# Designing a minibinder for an EthD domain-containing protein

The target is an EthD domain-containing protein from Actinomycetota. Its binding site spans a helical stretch and a neighboring strand, mixing nonpolar and charged side chains.

Target sequence: MVRAIVLYEQEPDAARYEQHVELCRKVPGGTFRHGKIFGAPMGEPPYRHYAEWEWPDMDAFKAAARSEEFMATGKDAMEMGGKLSVMFADVA

Starting binder, 87 residues: SEEVIIERGNGTKENGELVRALLKFKGKTLRVYLKVENGKLVIEVILRDGDKEETDRFGLPLNPEMTDEQLFRLAREEILWARAVYQ

The two are predicted to dock like this:
Amino acid sequence: MVRAIVLYEQEPDAARYEQHVELCRKVPGGTFRHGKIFGAPMGEPPYRHYAEWEWPDMDAFKAAARSEEFMATGKDAMEMGGKLSVMFADVA
Amino acid sequence: SEEVIIERGNGTKENGELVRALLKFKGKTLRVYLKVENGKLVIEVILRDGDKEETDRFGLPLNPEMTDEQLFRLAREEILWARAVYQ
């Protein structure tokens, strides 16, 4: 199982982020989930918002990552701005 | 670690190449071009591995308000994603 994980250092603007979410849900072959990071066990959490896609395998991830829908999310993230980190994980 | 080289092209937001990026890794070459064609932002990703070459092209809505800095960042992100995907 493959995940693309997105961590936001700030809470995104709600109205603008809703538009971004619409694009994220169009990415093929996987499931998009997102939500507020509500805390940490010690101090303030270093990230404020969480998003992910989950695909069943590497082939599904690669097909999605080569799609126009996925490229559109990357472009929209640059236009939206803010500080975010993207990571890919192979999840057992 | 490999270094991404990003250069401004000679095009304008009306037509032509805005940004190109290059990454050499493991004997392979990745190139990303951000171009304006027919009023659209075209992202072109090219993997060259010896004699073989793969090309993907994506036509997206053109946002004329994107700055050069945002275009450079987009090109960097695309080439690093391509490194993970086209391998």

All structures and outcomes here are computational predictions, untested by experiment. Each mutant is built on the current lead, initially the starting binder. Residues belong to the binder unless marked as the target's.

## E77→S + Y86→L

On the binder's helix, E77 rests against target M78, and Y86 against target R66. What happens when both shrink?

Predicted binding is far weaker, and the binder cannot be placed reliably. Lost packing at either position could be responsible.

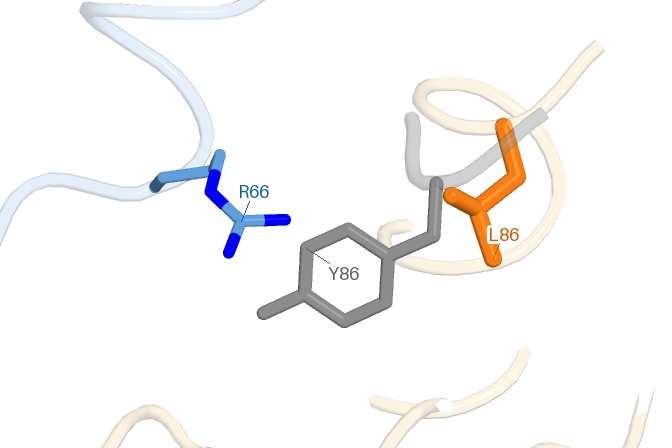
Y86→L beside target R66, with the old side chain gray, the new one orange and the target blue. The close-ups each come from a single predicted structure, whose polar contacts are dashed; the text goes by what most predictions agree on, which may be fewer bonds.

## E77→F

What if E77, lying against target M78, becomes phenylalanine?

The modelled interface improves greatly, making this the current lead. F77 touches target G74, M78 and V86, while R73 gains a hydrogen bond to the backbone of target G82. A ring probably suits this nonpolar patch better than a carboxylate.

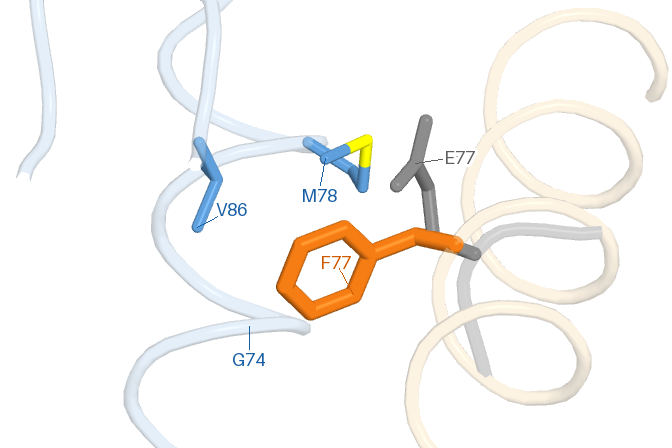
E77→F with target G74, M78 and V86.

## P61→Y + M66→R

In a loop, P61's backbone hydrogen-bonds to target K75, and M66 touches target E79. How do tyrosine and arginine fare?

They come out far behind in the prediction, with no dependable binding arrangement. Losing proline may loosen the loop, or arginine may fit poorly.

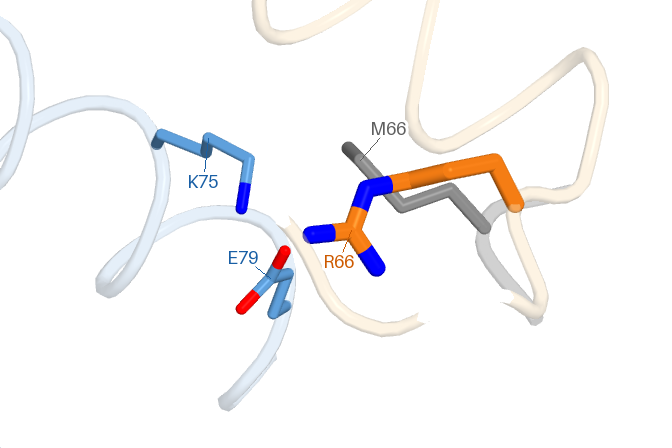
M66→R overlaid on the earlier pose, near target K75 and E79.

## W81→F

Helix residue W81 contacts target F61, A65, F70 and F88. Does a smaller ring matter?

Predicted binding is about the same, and W81 stays. Phenylalanine loses target F61 but reaches the others, suggesting that tryptophan's full bulk is unnecessary.

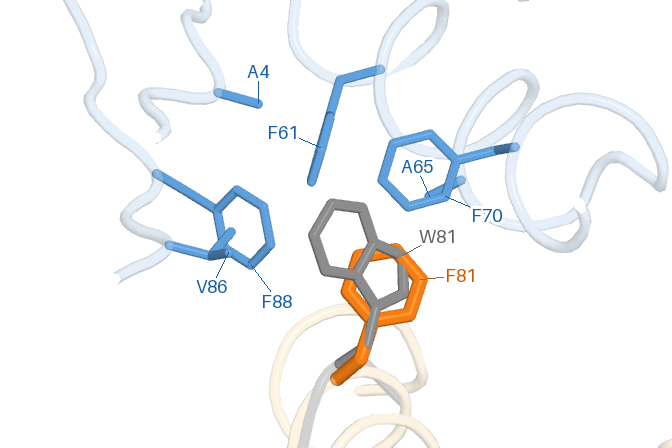
W81→F among target F61, A65, F70 and F88.

## L60→V + R73→L

Strand residue L60 touches target E68, M71, A72 and K75; helix residue R73 meets target M78 and the backbone of target G82. What follows from shortening both?

The modelled interface deteriorates sharply. V60 retains only target K75, while L73 loses the hydrogen bond and merely grazes target M78. Either loss of reach could explain the result.

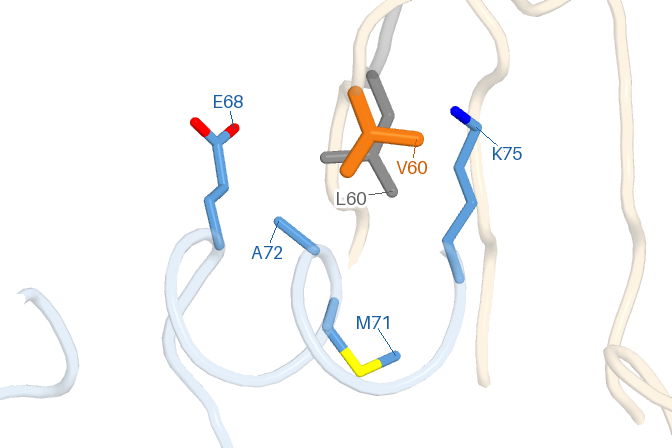
L60→V with target E68, M71, A72 and K75.

## F58→W + F77→I

Strand residue F58 lies against target R66, S67, E68 and M71; F77 covers target G74, M78 and V86. What if the first grows and the second shrinks?

This is expected to hurt badly, leaving the binder's placement uncertain. Tryptophan may crowd its site, or isoleucine may cover too little.

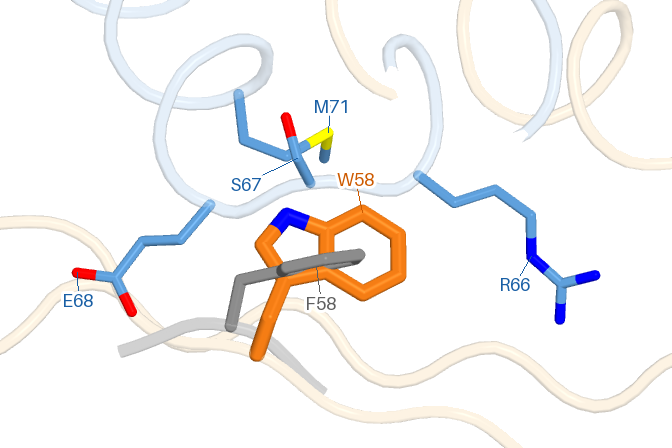
F58→W overlaid on the earlier pose, near target R66, S67, E68 and M71.

## F58→H + W81→L

Suppose F58, beside target R66, S67, E68 and M71, becomes histidine, and W81, on the patch around target F70, becomes leucine. What results?

Predicted binding is stronger, and both mutations join the current lead. H58 hydrogen-bonds to the backbone of target R66, L81 touches target A65, F70 and F88, and F77 now reaches target F70. Histidine may suit the polar rim while leucine makes room for F77, but their contributions cannot be separated.

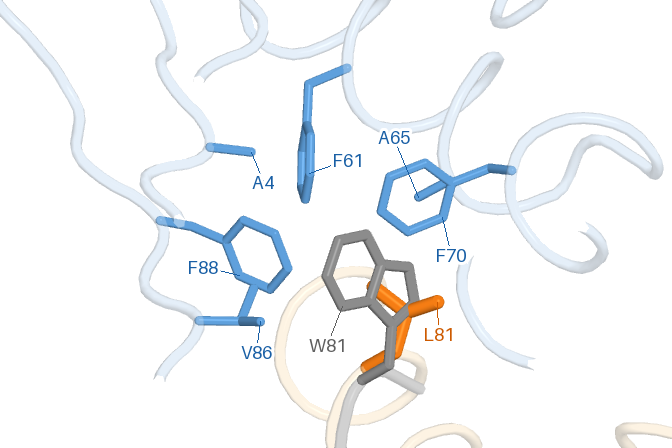
W81→L among target F61, A65, F70 and F88.

## N63→K

Loop residue N63 hydrogen-bonds to target E79. What does a positive charge do here?

It is predicted to destabilize the complex. K63 forms a salt bridge with target E79 but also approaches target R16, whose repulsion may outweigh that attraction.

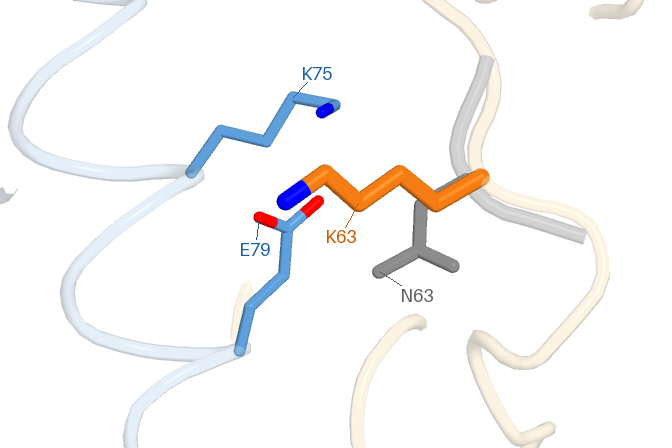
N63→K near target K75 and E79.

## I43→R + E78→Y

Strand residue I43 contacts target M71, which helix residue E78 only brushes. How do larger side chains compare?

The mutant comes out behind in the prediction. Both touch target M71, and Y78 hydrogen-bonds to its backbone, yet H58, L60 and F77 lose contact with target S67, E68 and M78, respectively. Added bulk may displace these neighbors.

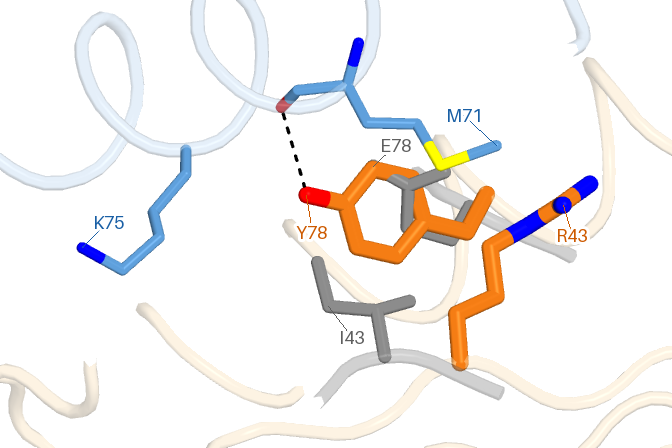
I43→R + E78→Y near target M71 and K75.

## H58→Y + N63→D

H58 hydrogen-bonds to the backbone of target R66, and N63 to target E79. What comes of a larger ring and an acid?

Predicted binding is much weaker, with no trustworthy pose. Aspartate may repel target E79, and tyrosine, like tryptophan, may be too large at position 58.

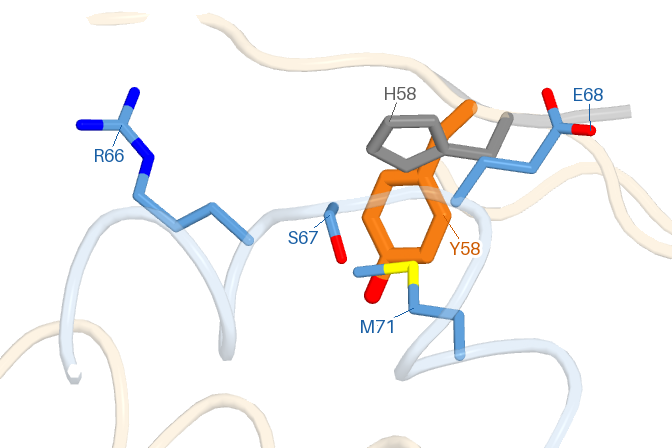
H58→Y overlaid on the earlier pose, near target R66, S67, E68 and M71.

## M66→R + F77→Y

M66 touches target K75 and E79; F77 covers target F70, G74, M78 and V86. What if both become more polar?

The modelled interface deteriorates severely. The new arginine finds no lasting contact, Y77 loses target F70, and N63 loses its hydrogen bond to target E79. Arginine may unsettle the loop, or tyrosine's hydroxyl may be costly to bury.

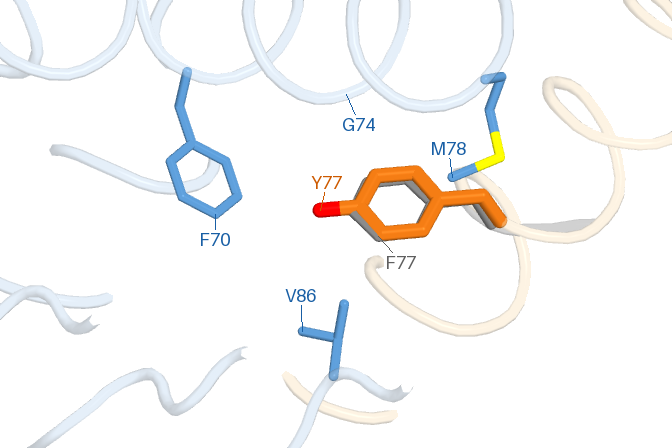
F77→Y with target F70, G74, M78 and V86.

## R73→K

R73 leans on target M78. Does lysine behave differently?

The prediction hardly moves, so R73 stays. Lysine also touches target M78, probably because it offers a similar hydrocarbon stem.

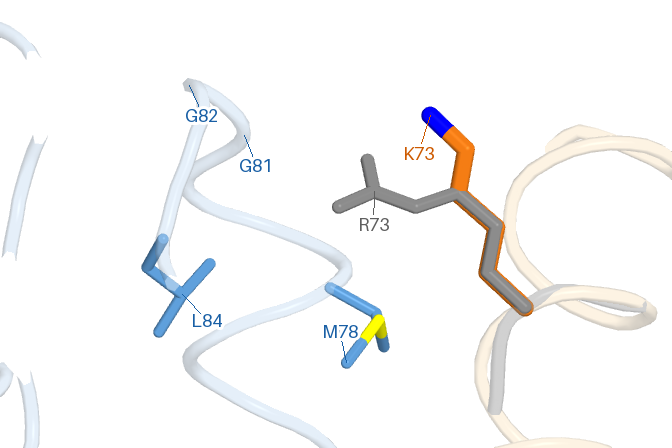
R73→K near target M78, G82 and L84.

## L60→D + M66→R

L60 spans target E68, M71, A72 and K75, while M66 meets target K75 and E79. How do charged replacements fare?

They are predicted to destabilize the complex greatly, and no reliable arrangement emerges. Aspartate probably sacrifices nonpolar packing, although arginine may contribute too.

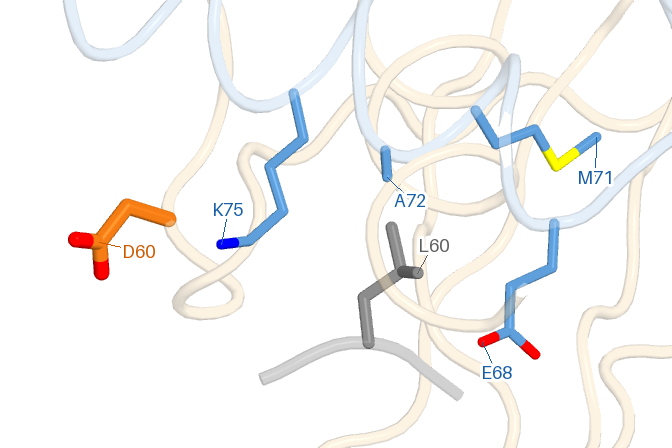
L60→D overlaid on the earlier pose, near target E68, M71, A72 and K75.

## M66→Y + L74→H

M66 contacts target K75 and E79, and helix residue L74 contacts target K75 and M78. What do rings do here?

The pair is expected to hurt greatly, leaving the binding geometry unresolved. Burying polar histidine or accommodating tyrosine could be the obstacle.

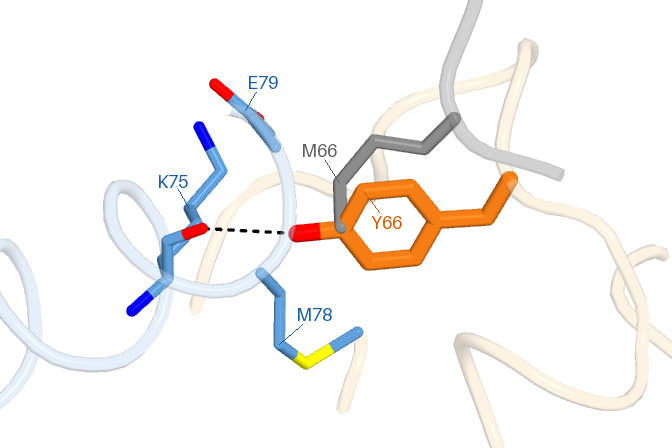
M66→Y overlaid on the earlier pose, near target K75, M78 and E79.

## G59→V + E78→T

Strand residue G59 grazes target E68, and E78 lightly touches target M71. What if both become beta-branched?

The modelled interface improves, and both mutations are carried forward. V59's backbone hydrogen-bonds to target E68 and T78 settles against target M71, although H58 loses its hydrogen bond and F77 loses target V86. Valine may steady the strand, and threonine may suit methionine better than an acid does; neither is tested alone.

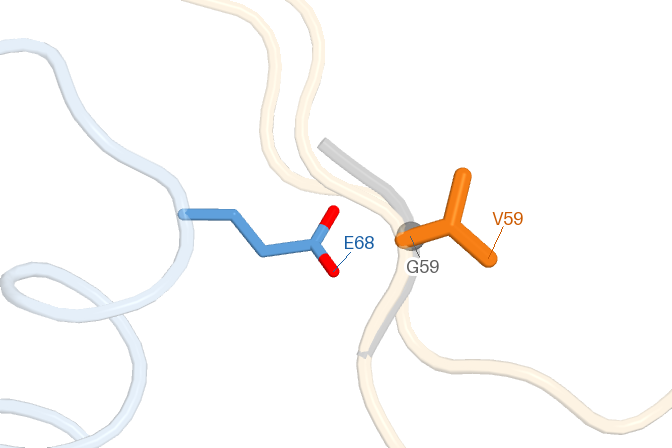
G59→V beside target E68.

## R8→E

R8, on the first strand, has no persistent target contact. Does reversing its charge matter?

Predicted binding is essentially unchanged, and R8 stays. Glutamate also makes no lasting contact, probably because the position lies away from the interface.

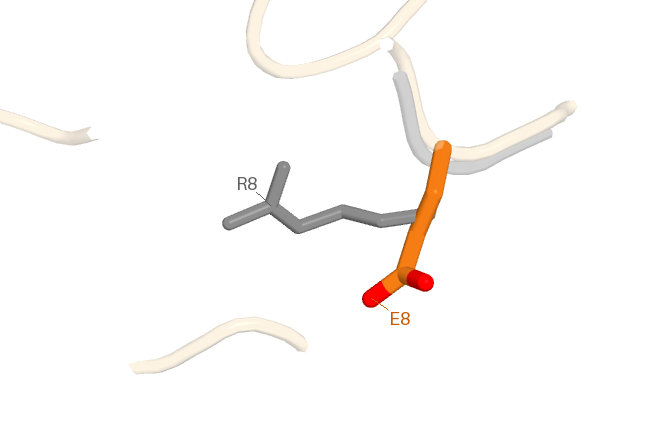
R8→E, with no target residue close enough to draw.

## The resulting binder and what this target wants

The best design carries F58→H + G59→V + E77→F + E78→T + W81→L and comes out far ahead of the start in the prediction.

Final sequence: SEEVIIERGNGTKENGELVRALLKFKGKTLRVYLKVENGKLVIEVILRDGDKEETDRHVLPLNPEMTDEQLFRLARFTILLARAVYQ

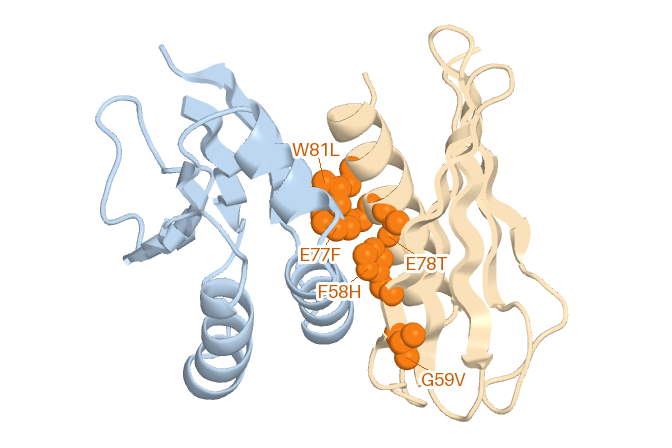
The final complex, with the target pale blue, the binder pale orange and side chains differing from the start as orange spheres.

The predictions favor a nonpolar center. The clearest case is phenylalanine at 77, against target F70, G74 and M78. Leucines at 60 and 74 cover the stretch from target M71 to M78, while position 81 accepts several hydrophobic sizes near target F70 and F88. Compact T78 and I43 both meet target M71.

At the rim, the favored design has a modest ring at 58, valine at 59 with its backbone bonded to target E68, and neutral N63 beside target E79. It also keeps salt bridges from E54 and D56 to target R66, though neither position is varied.

The predictions disfavor lysine at 63, near target R16. With less certainty, because these mutations come in pairs, they also argue against larger rings at 58, shorter or charged residues at 60, added bulk at 43 and 78, and replacing P61, M66, L74 or F77.